Reading a Binding Site on Quinol Monooxygenase YgiN, Replacement by Replacement

The target is quinol monooxygenase YgiN from the Rhizobium/Agrobacterium group, and the binder is a small designed protein of 88 residues.

Target sequence: MSRPYKFIITIELRLETRDEILARAPEVQAATRAEPGCLAYDFFTCTNDPDRLVFVESWKDEAAHAFHMEQDHTKRFIAFHEQFHRSLTFETINAEA

Starting binder sequence: SPPRLHVDYNDDGTVTIVVENMDLDRFDRSLANMPPRDARELKRLARKLGARLSADDEGVRFDVPAGVDAADLRRFIQLNVGVVVHAP

Backbone model:
Amino acid sequence: MSRPYKFIITIELRLETRDEILARAPEVQAATRAEPGCLAYDFFTCTNDPDRLVFVESWKDEAAHAFHMEQDHTKRFIAFHEQFHRSLTFETINAEA
Amino acid sequence: SPPRLHVDYNDDGTVTIVVENMDLDRFDRSLANMPPRDARELKRLARKLGARLSADDEGVRFDVPAGVDAADLRRFIQLNVGVVVHAP
């Protein structure tokens, strides 16, 4: 059995739009968590940096993540928040059994 | 090291995309080992955007000029980082 595809996305915001982005999170989280193959879909804020968001995602495999990236709820959410990015870092992490 | 994608949305409107732990020789081998359709799509997106490819000690870098939307190129790289960086 392959190991989950897990990664961290760290976003630094340019425009102090954290609260607007987080207001949209429950809807996209509910839709995403209902996708077959979504194992975790969690958003985090930094306690001492209001312009940093961290998304932690875990998917059954890379194909499940690719399917997620094609969904309308994903595209709308990304189109909304990407306009406020100063930077984005994507890094995969190895899942240990 | 696992692949790391870093994107800067610069103040002048340009976008810098870096694939860390990658050099040009490894990148060229990865393109040669990609399905030809995927290699063509990467080249098509980069050409459409006027993106410049280079490499240094940080990794393989795409410089996207201001005034164009880098989102499709960034998403394509993000989805294919494992293929690119894990090829031979």

Every structure and every binding effect described here is computed; none has been measured.

The first round pairs R4E with L5I, both on the binder's first strand. Arg4 sits against the target's Thr89 and Glu91 and forms a salt bridge with Glu91, while Leu5 rests on Phe90 and pairs with it backbone to backbone. What do the two replacements do together? They are predicted to impair binding severely, so the starting design remains the best design so far. The model finds no dependable placement for either new side chain, so the contacts cannot say which replacement costs more.

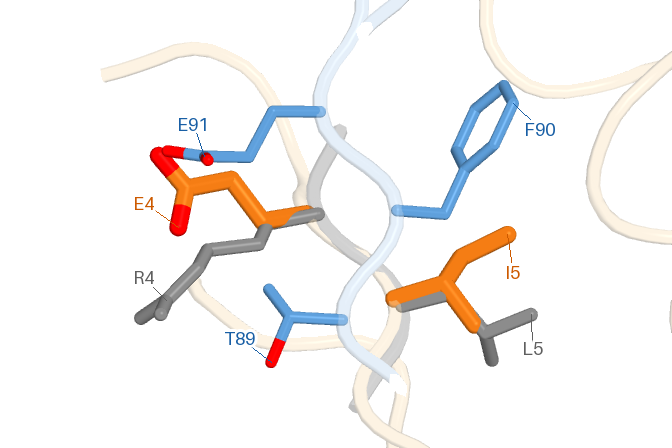
R4E and L5I, with the old side chains in gray, the new ones in orange, and the target's Thr89, Phe90 and Glu91 in blue. Each close-up shows one of several predicted models, with close polar atoms joined by dashes; the text goes by what most predictions agree on, which may be fewer bonds.

Suppose the binder's third helix takes two acids, A71E and Q78E. Ala71 only grazes the target's Glu82, and Gln78 lies against Phe90. How does the helix fare? Predicted affinity decreases sharply, and the best design so far stands. Neither glutamate is placed reliably. A negative charge arriving near Glu82 probably repels it, though the share due to each replacement is unknown.

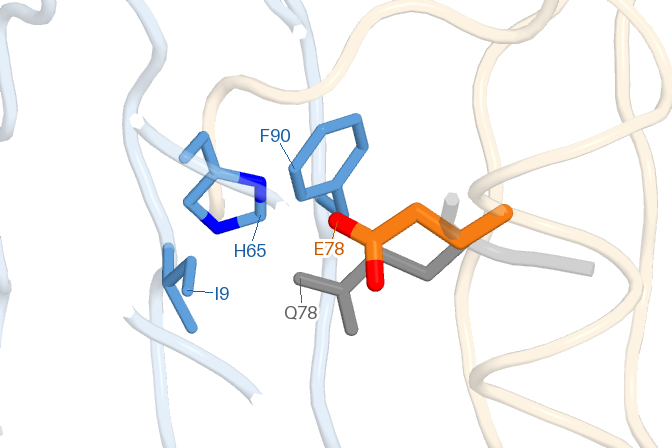
Q78E laid onto the earlier design's pose, near the target's Ile9, His65 and Phe90.

Next come P2D, in the loop before the first strand, and D8E, on that strand. Pro2 has slight contact with the target's Thr92, and Asp8 has slight contact with Arg86 and Ser87. Does changing these edge positions matter? Computed binding goes down, and neither replacement is kept. With no trustworthy pose for the new residues, the contacts leave the loss unexplained.

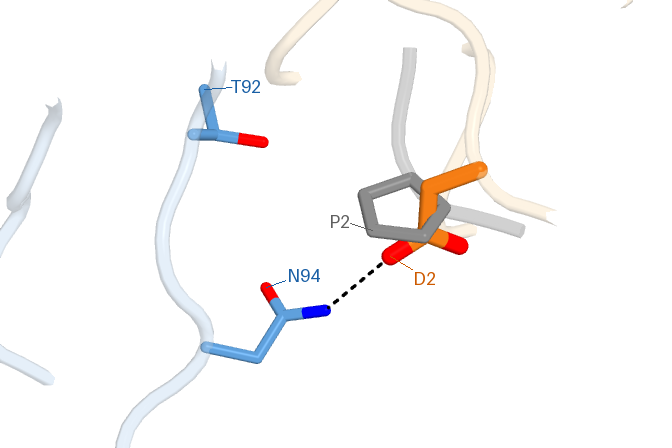
P2D beside the target's Thr92 and Asn94.

What if P3K and H6I are made together? Pro3, in the loop, skims the target's Phe90, Glu91 and Thr92, while His6, on the first strand, hydrogen-bonds to Thr89. Predicted affinity is essentially unchanged, so the best design so far keeps its place. Lys3 now pairs backbone to backbone with Thr92, but Ile6 merely brushes Leu88 and Thr89, and the binder's Arg4 loses both its contact with Thr89 and its salt bridge to Glu91. The new hydrogen bond may offset what is lost.

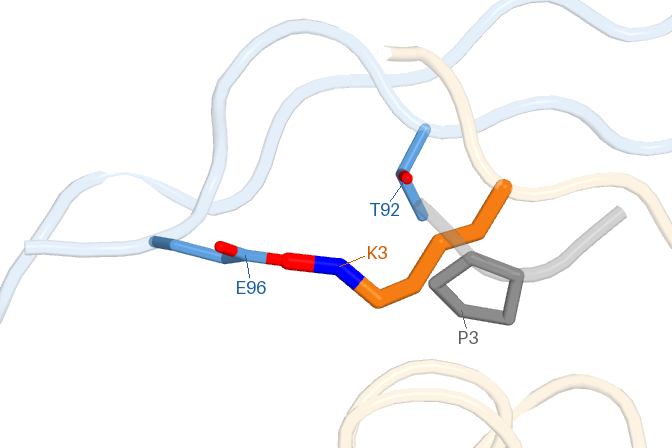
P3K near the target's Thr92 and Glu96.

Another round joins P3D to D11F. Pro3 is the loop residue just described, and Asp11, in the loop after the first strand, holds a salt bridge with the target's Arg14. Can an aromatic ring stand in for that acid? The pair is predicted to impair binding, and it is dropped. Neither new side chain has a reliable position. Phe11 has no charge to offer Arg14, a plausible part of the loss, though P3D may contribute too.

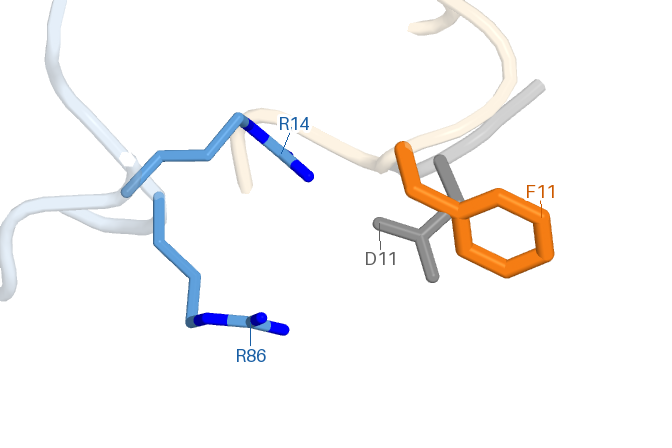
D11F laid onto the earlier design's pose, near the target's Arg14 and Arg86.

Are the two salt bridges at the ends of the first strand essential? R4N removes the partner of the target's Glu91, and D11E keeps an acid near Arg14 but lengthens it. Computed binding barely moves, and the best design so far is retained. Asn4 still sits against Glu91, while Glu11 only grazes Arg14. Neither salt bridge survives, so this combination suggests that the model does not depend heavily on them. Glu11 does at least keep a negative charge near the arginine.

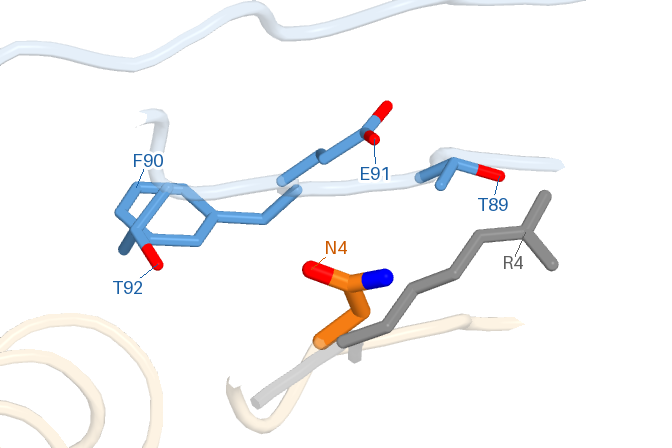
R4N near the target's Thr89, Phe90, Glu91 and Thr92.

The first strand then receives L5T and N10E. Leu5 covers the target's Phe90 and pairs with its backbone; Asn10 is only in passing contact with Arg14. Will a smaller, more polar residue do at position 5? Predicted affinity decreases, and the round changes nothing in the best design so far. The new side chains cannot be placed with confidence. Threonine offers Phe90 less greasy surface than leucine, which probably hurts, but N10E is not ruled out.

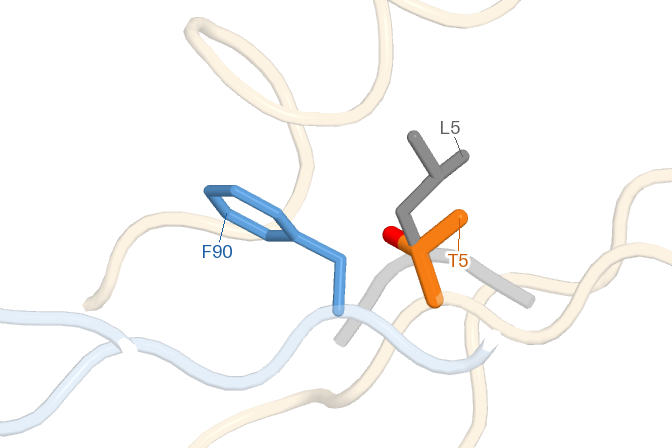
L5T beside the target's Phe90.

How does position 5 take a charge? Here L5E comes with A71L, on the third helix, where Ala71 lies at the margin of the target's Glu82. Together they are predicted to impair binding badly, and the best design so far is untouched. No firm pose emerges for either residue. A charged side chain is a poor match for the ring of Phe90, a likely reason, although the added bulk of Leu71 could also matter.

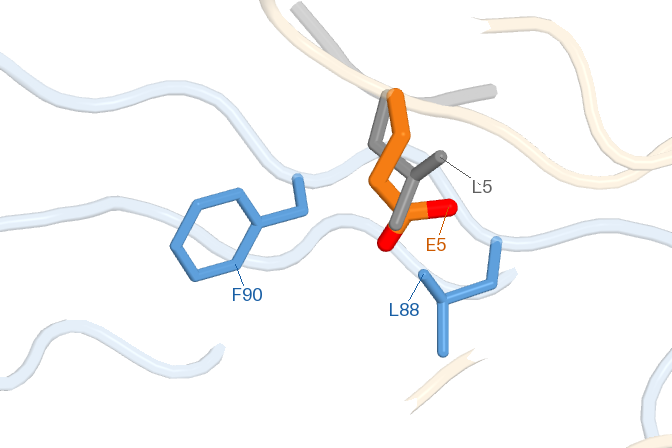
L5E laid onto the earlier design's pose, near the target's Leu88 and Phe90.

R4D and R74K ask two things at once: can the residue facing the target's Glu91 turn acidic, and can lysine replace the arginine that bridges to Glu82 from the third helix? The prediction is a near tie, and the best design so far stays in place. Asp4 pairs backbone to backbone with Phe90, and its side chain hydrogen-bonds to Thr92 and to that residue's backbone. Lys74 keeps the salt bridge to Glu82. The binder's His6 trades its hydrogen bond to Thr89 for simple contact. New polar contacts at Thr92 may pay for the lost bridge to Glu91.

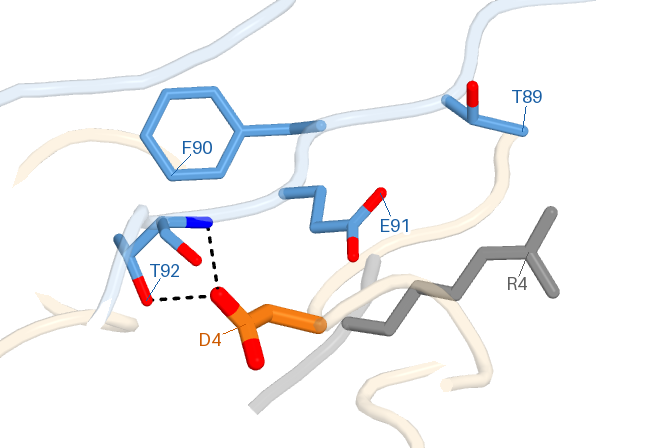
R4D near the target's Thr89, Phe90, Glu91 and Thr92.

Now consider Y9W and E20I. Tyr9, on the first strand, lies against the target's Glu82, His85, Arg86 and Ser87, hydrogen-bonds to Glu82, and uses its own backbone to reach Arg14 and Arg86. Glu20, on the second strand, has no steady contact with the target. What follows from the exchange? The pair is predicted to improve binding greatly, and both replacements are carried forward in a new best design so far.

Trp9 keeps the backbone hydrogen bonds and the contacts with His85, Arg86 and Ser87, gives up Glu82, and adds Leu88. The whole pose shifts: binder residues Arg74, Gln78 and Val84 gain contact with Ile78, Met69 and Phe90 respectively, while Arg4 loses its salt bridge and Leu5 its packing on Phe90. A larger aromatic surface probably helps, but E20I was never tested apart from it.

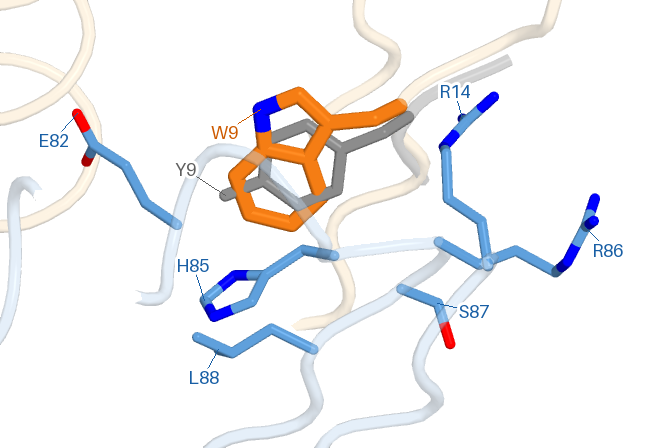
Y9W among the target's Arg14, Glu82, His85, Arg86, Ser87 and Leu88.

From this new base, V7S is joined by N10D. Val7, on the first strand, pairs backbone to backbone with the target's Leu88, and Asn10 just reaches Arg14. Is the side chain at position 7 free to change? Computed binding goes down steeply, so the best design so far holds. Neither new residue settles into a dependable pose. Serine is smaller and more polar than valine, a possible cause, but N10D is tied up in the same result.

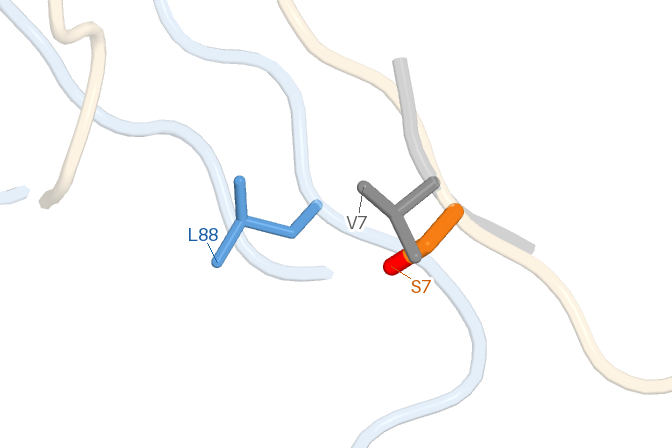
V7S laid onto the earlier design's pose, near the target's Leu88.

Does L5I fare differently on the new base, this time with D11Y? Leu5 still pairs with the backbone of the target's Phe90, and Asp11 still bridges to Arg14. Predicted affinity decreases by a large margin, and both replacements are discarded. Neither residue is placed reliably. Tyr11 lacks the acid's charge opposite Arg14, which may account for part of the drop; the contacts do not show why isoleucine should be harmful.

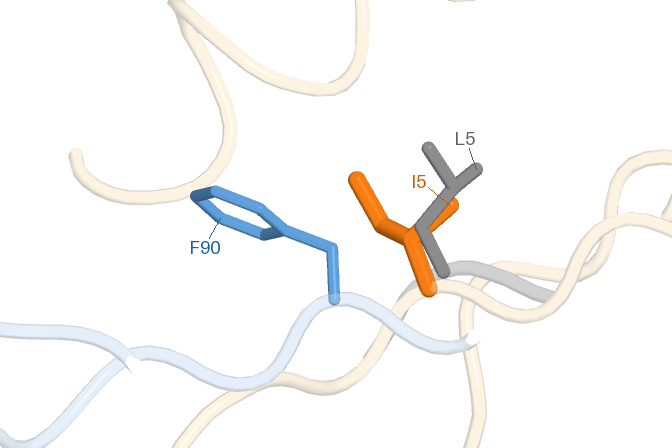
L5I beside the target's Phe90.

V7Q and V85W put a polar residue on the first strand and a very large one on the third helix. Val7 pairs with the backbone of the target's Leu88, and Val85 lies against Tyr5 and Phe90. Does the interface accommodate them? They are predicted to impair binding strongly, and the best design so far remains. Gln7 keeps its backbone pairing, but Trp85 ends up without steady contact.

The pose shifts again. Binder residues Leu5 and Gln78 now meet Phe90 and Arg75 meets Met69, while Arg74 leaves Ile78, Gln78 leaves Met69, and His86 loses its hydrogen bond to Glu62. Tryptophan may simply be too large for valine's place.

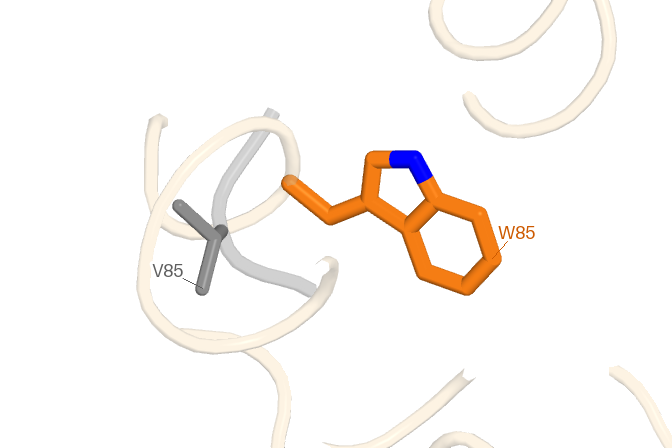
V85W, with the old binder laid onto the new pose and no target residue close enough to be drawn.

On the third helix, R74L replaces a residue that touches the target's Ile78 and Glu82 and bridges to the latter, while V85T alters the neighbor of Tyr5 and Phe90. Is shape enough without the charge? Computed binding goes down, and the best design so far is unaltered. Leu74 still touches both of its old partners, and Thr85 even adds a hydrogen bond to Tyr5. The missing positive charge opposite Glu82 is a reasonable suspect, though V85T may share the blame.

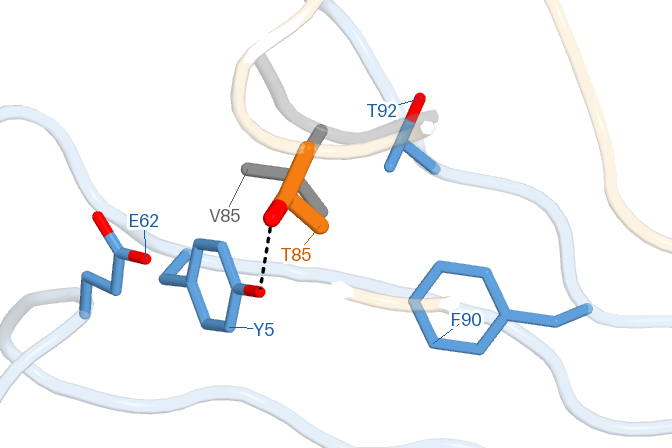
V85T near the target's Tyr5, Glu62, Phe90 and Thr92.

What does V7T do, a replacement close to valine in size, when A70L is added on the third helix? Val7 pairs with the backbone of the target's Leu88; Ala70 is at the fringe of Glu82. The combination is predicted to impair binding, and it is not adopted. Thr7 keeps the backbone pairing, Leu70 has no steady contact, and the binder's Arg74 no longer touches Ile78. Threonine's added polarity may count against it, but the cause cannot be isolated.

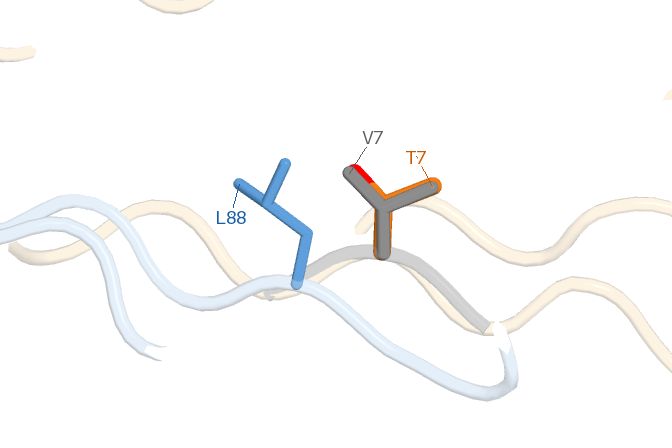
V7T beside the target's Leu88.

I17V changes a second-strand residue without steady target contact, and V81Q changes a third-helix residue that rests on the target's Phe90. Can a longer polar side chain serve there? Predicted affinity decreases, so the best design so far carries on unchanged. Gln81 still covers Phe90, and the binder's Leu5 regains its packing on the same ring. The listed contacts therefore do not explain the loss.

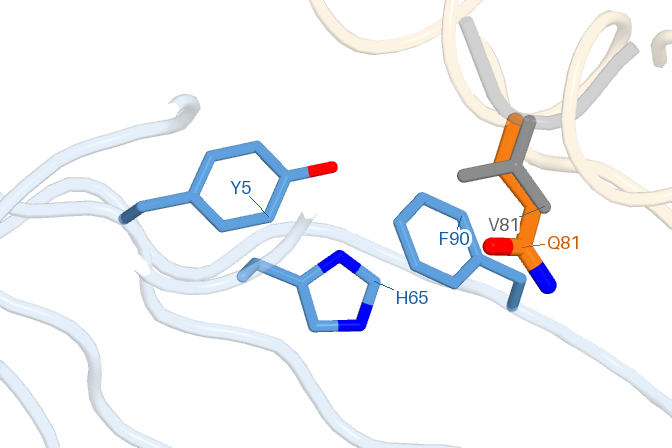
V81Q near the target's Tyr5, His65 and Phe90.

Then R4H and D8E return to the first strand. Arg4 now lies against the target's Glu91 without a salt bridge, and Asp8 lightly touches Arg86 and Ser87. Is a new charge pair worth having here? Computed binding falls heavily, and neither replacement is kept. His4 stays on Glu91 and Glu8 does form a salt bridge with Arg86, yet the binder's Val84 and Val85 both lose contact with Phe90. That loss of greasy contact probably outweighs the added bridge.

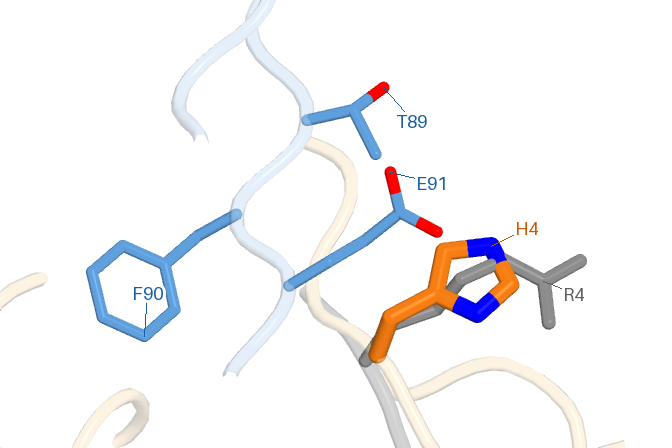
R4H near the target's Thr89, Phe90 and Glu91.

Last, what do A32G and V81R bring? Ala32, on the first helix, has no steady contact with the target, and Val81 lies on Phe90 from the third helix. The pair is predicted to improve binding plainly, and both replacements join the best design so far. Arg81 remains against Phe90, and Leu5 packs there again. Since Gln81 came with the same contacts, they cannot be the full reason; arginine's positive charge may help, and A32G may contribute.

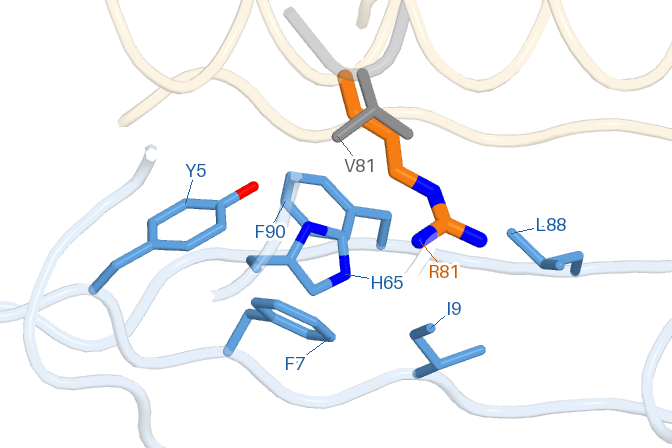
V81R near the target's Tyr5, Phe7, Ile9, His65, Leu88 and Phe90.

The best design overall therefore carries Y9W, E20I, A32G and V81R, and its predicted affinity is far above that of the starting design.

Final binder sequence: SPPRLHVDWNDDGTVTIVVINMDLDRFDRSLGNMPPRDARELKRLARKLGARLSADDEGVRFDVPAGVDAADLRRFIQLNRGVVVHAP

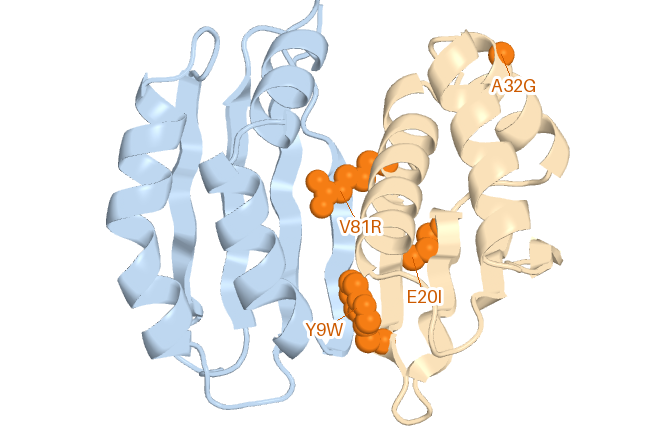
The whole final complex, with the target in pale blue, the binder in pale orange, and the side chains that differ from the start as orange spheres.

What does this target want from a binder? The predictions favor a first strand that pairs along the target's edge from Arg86 to Phe90, with leucine at position 5, valine at 7 and a broad aromatic, tryptophan, at 9. Every replacement tried at 5 or 7 comes with a predicted loss, though always alongside a second change. At position 11, an acid suits Arg14; aromatic residues there accompany losses. Position 4 is looser: asparagine and aspartate are tolerated in their pairings, while glutamate and histidine appear in poor ones.

On the third helix, a positive charge at 74 suits Glu82, and modest greasy residues at 84 and 85 cover Phe90 and, from 85, Tyr5. Arginine is favored at 81, where glutamine is not, although each was tested with a partner. The predictions advise against acids near Glu82, charge at position 5, and oversized side chains at 85. They also caution that one new salt bridge is a poor trade for lost cover on Phe90.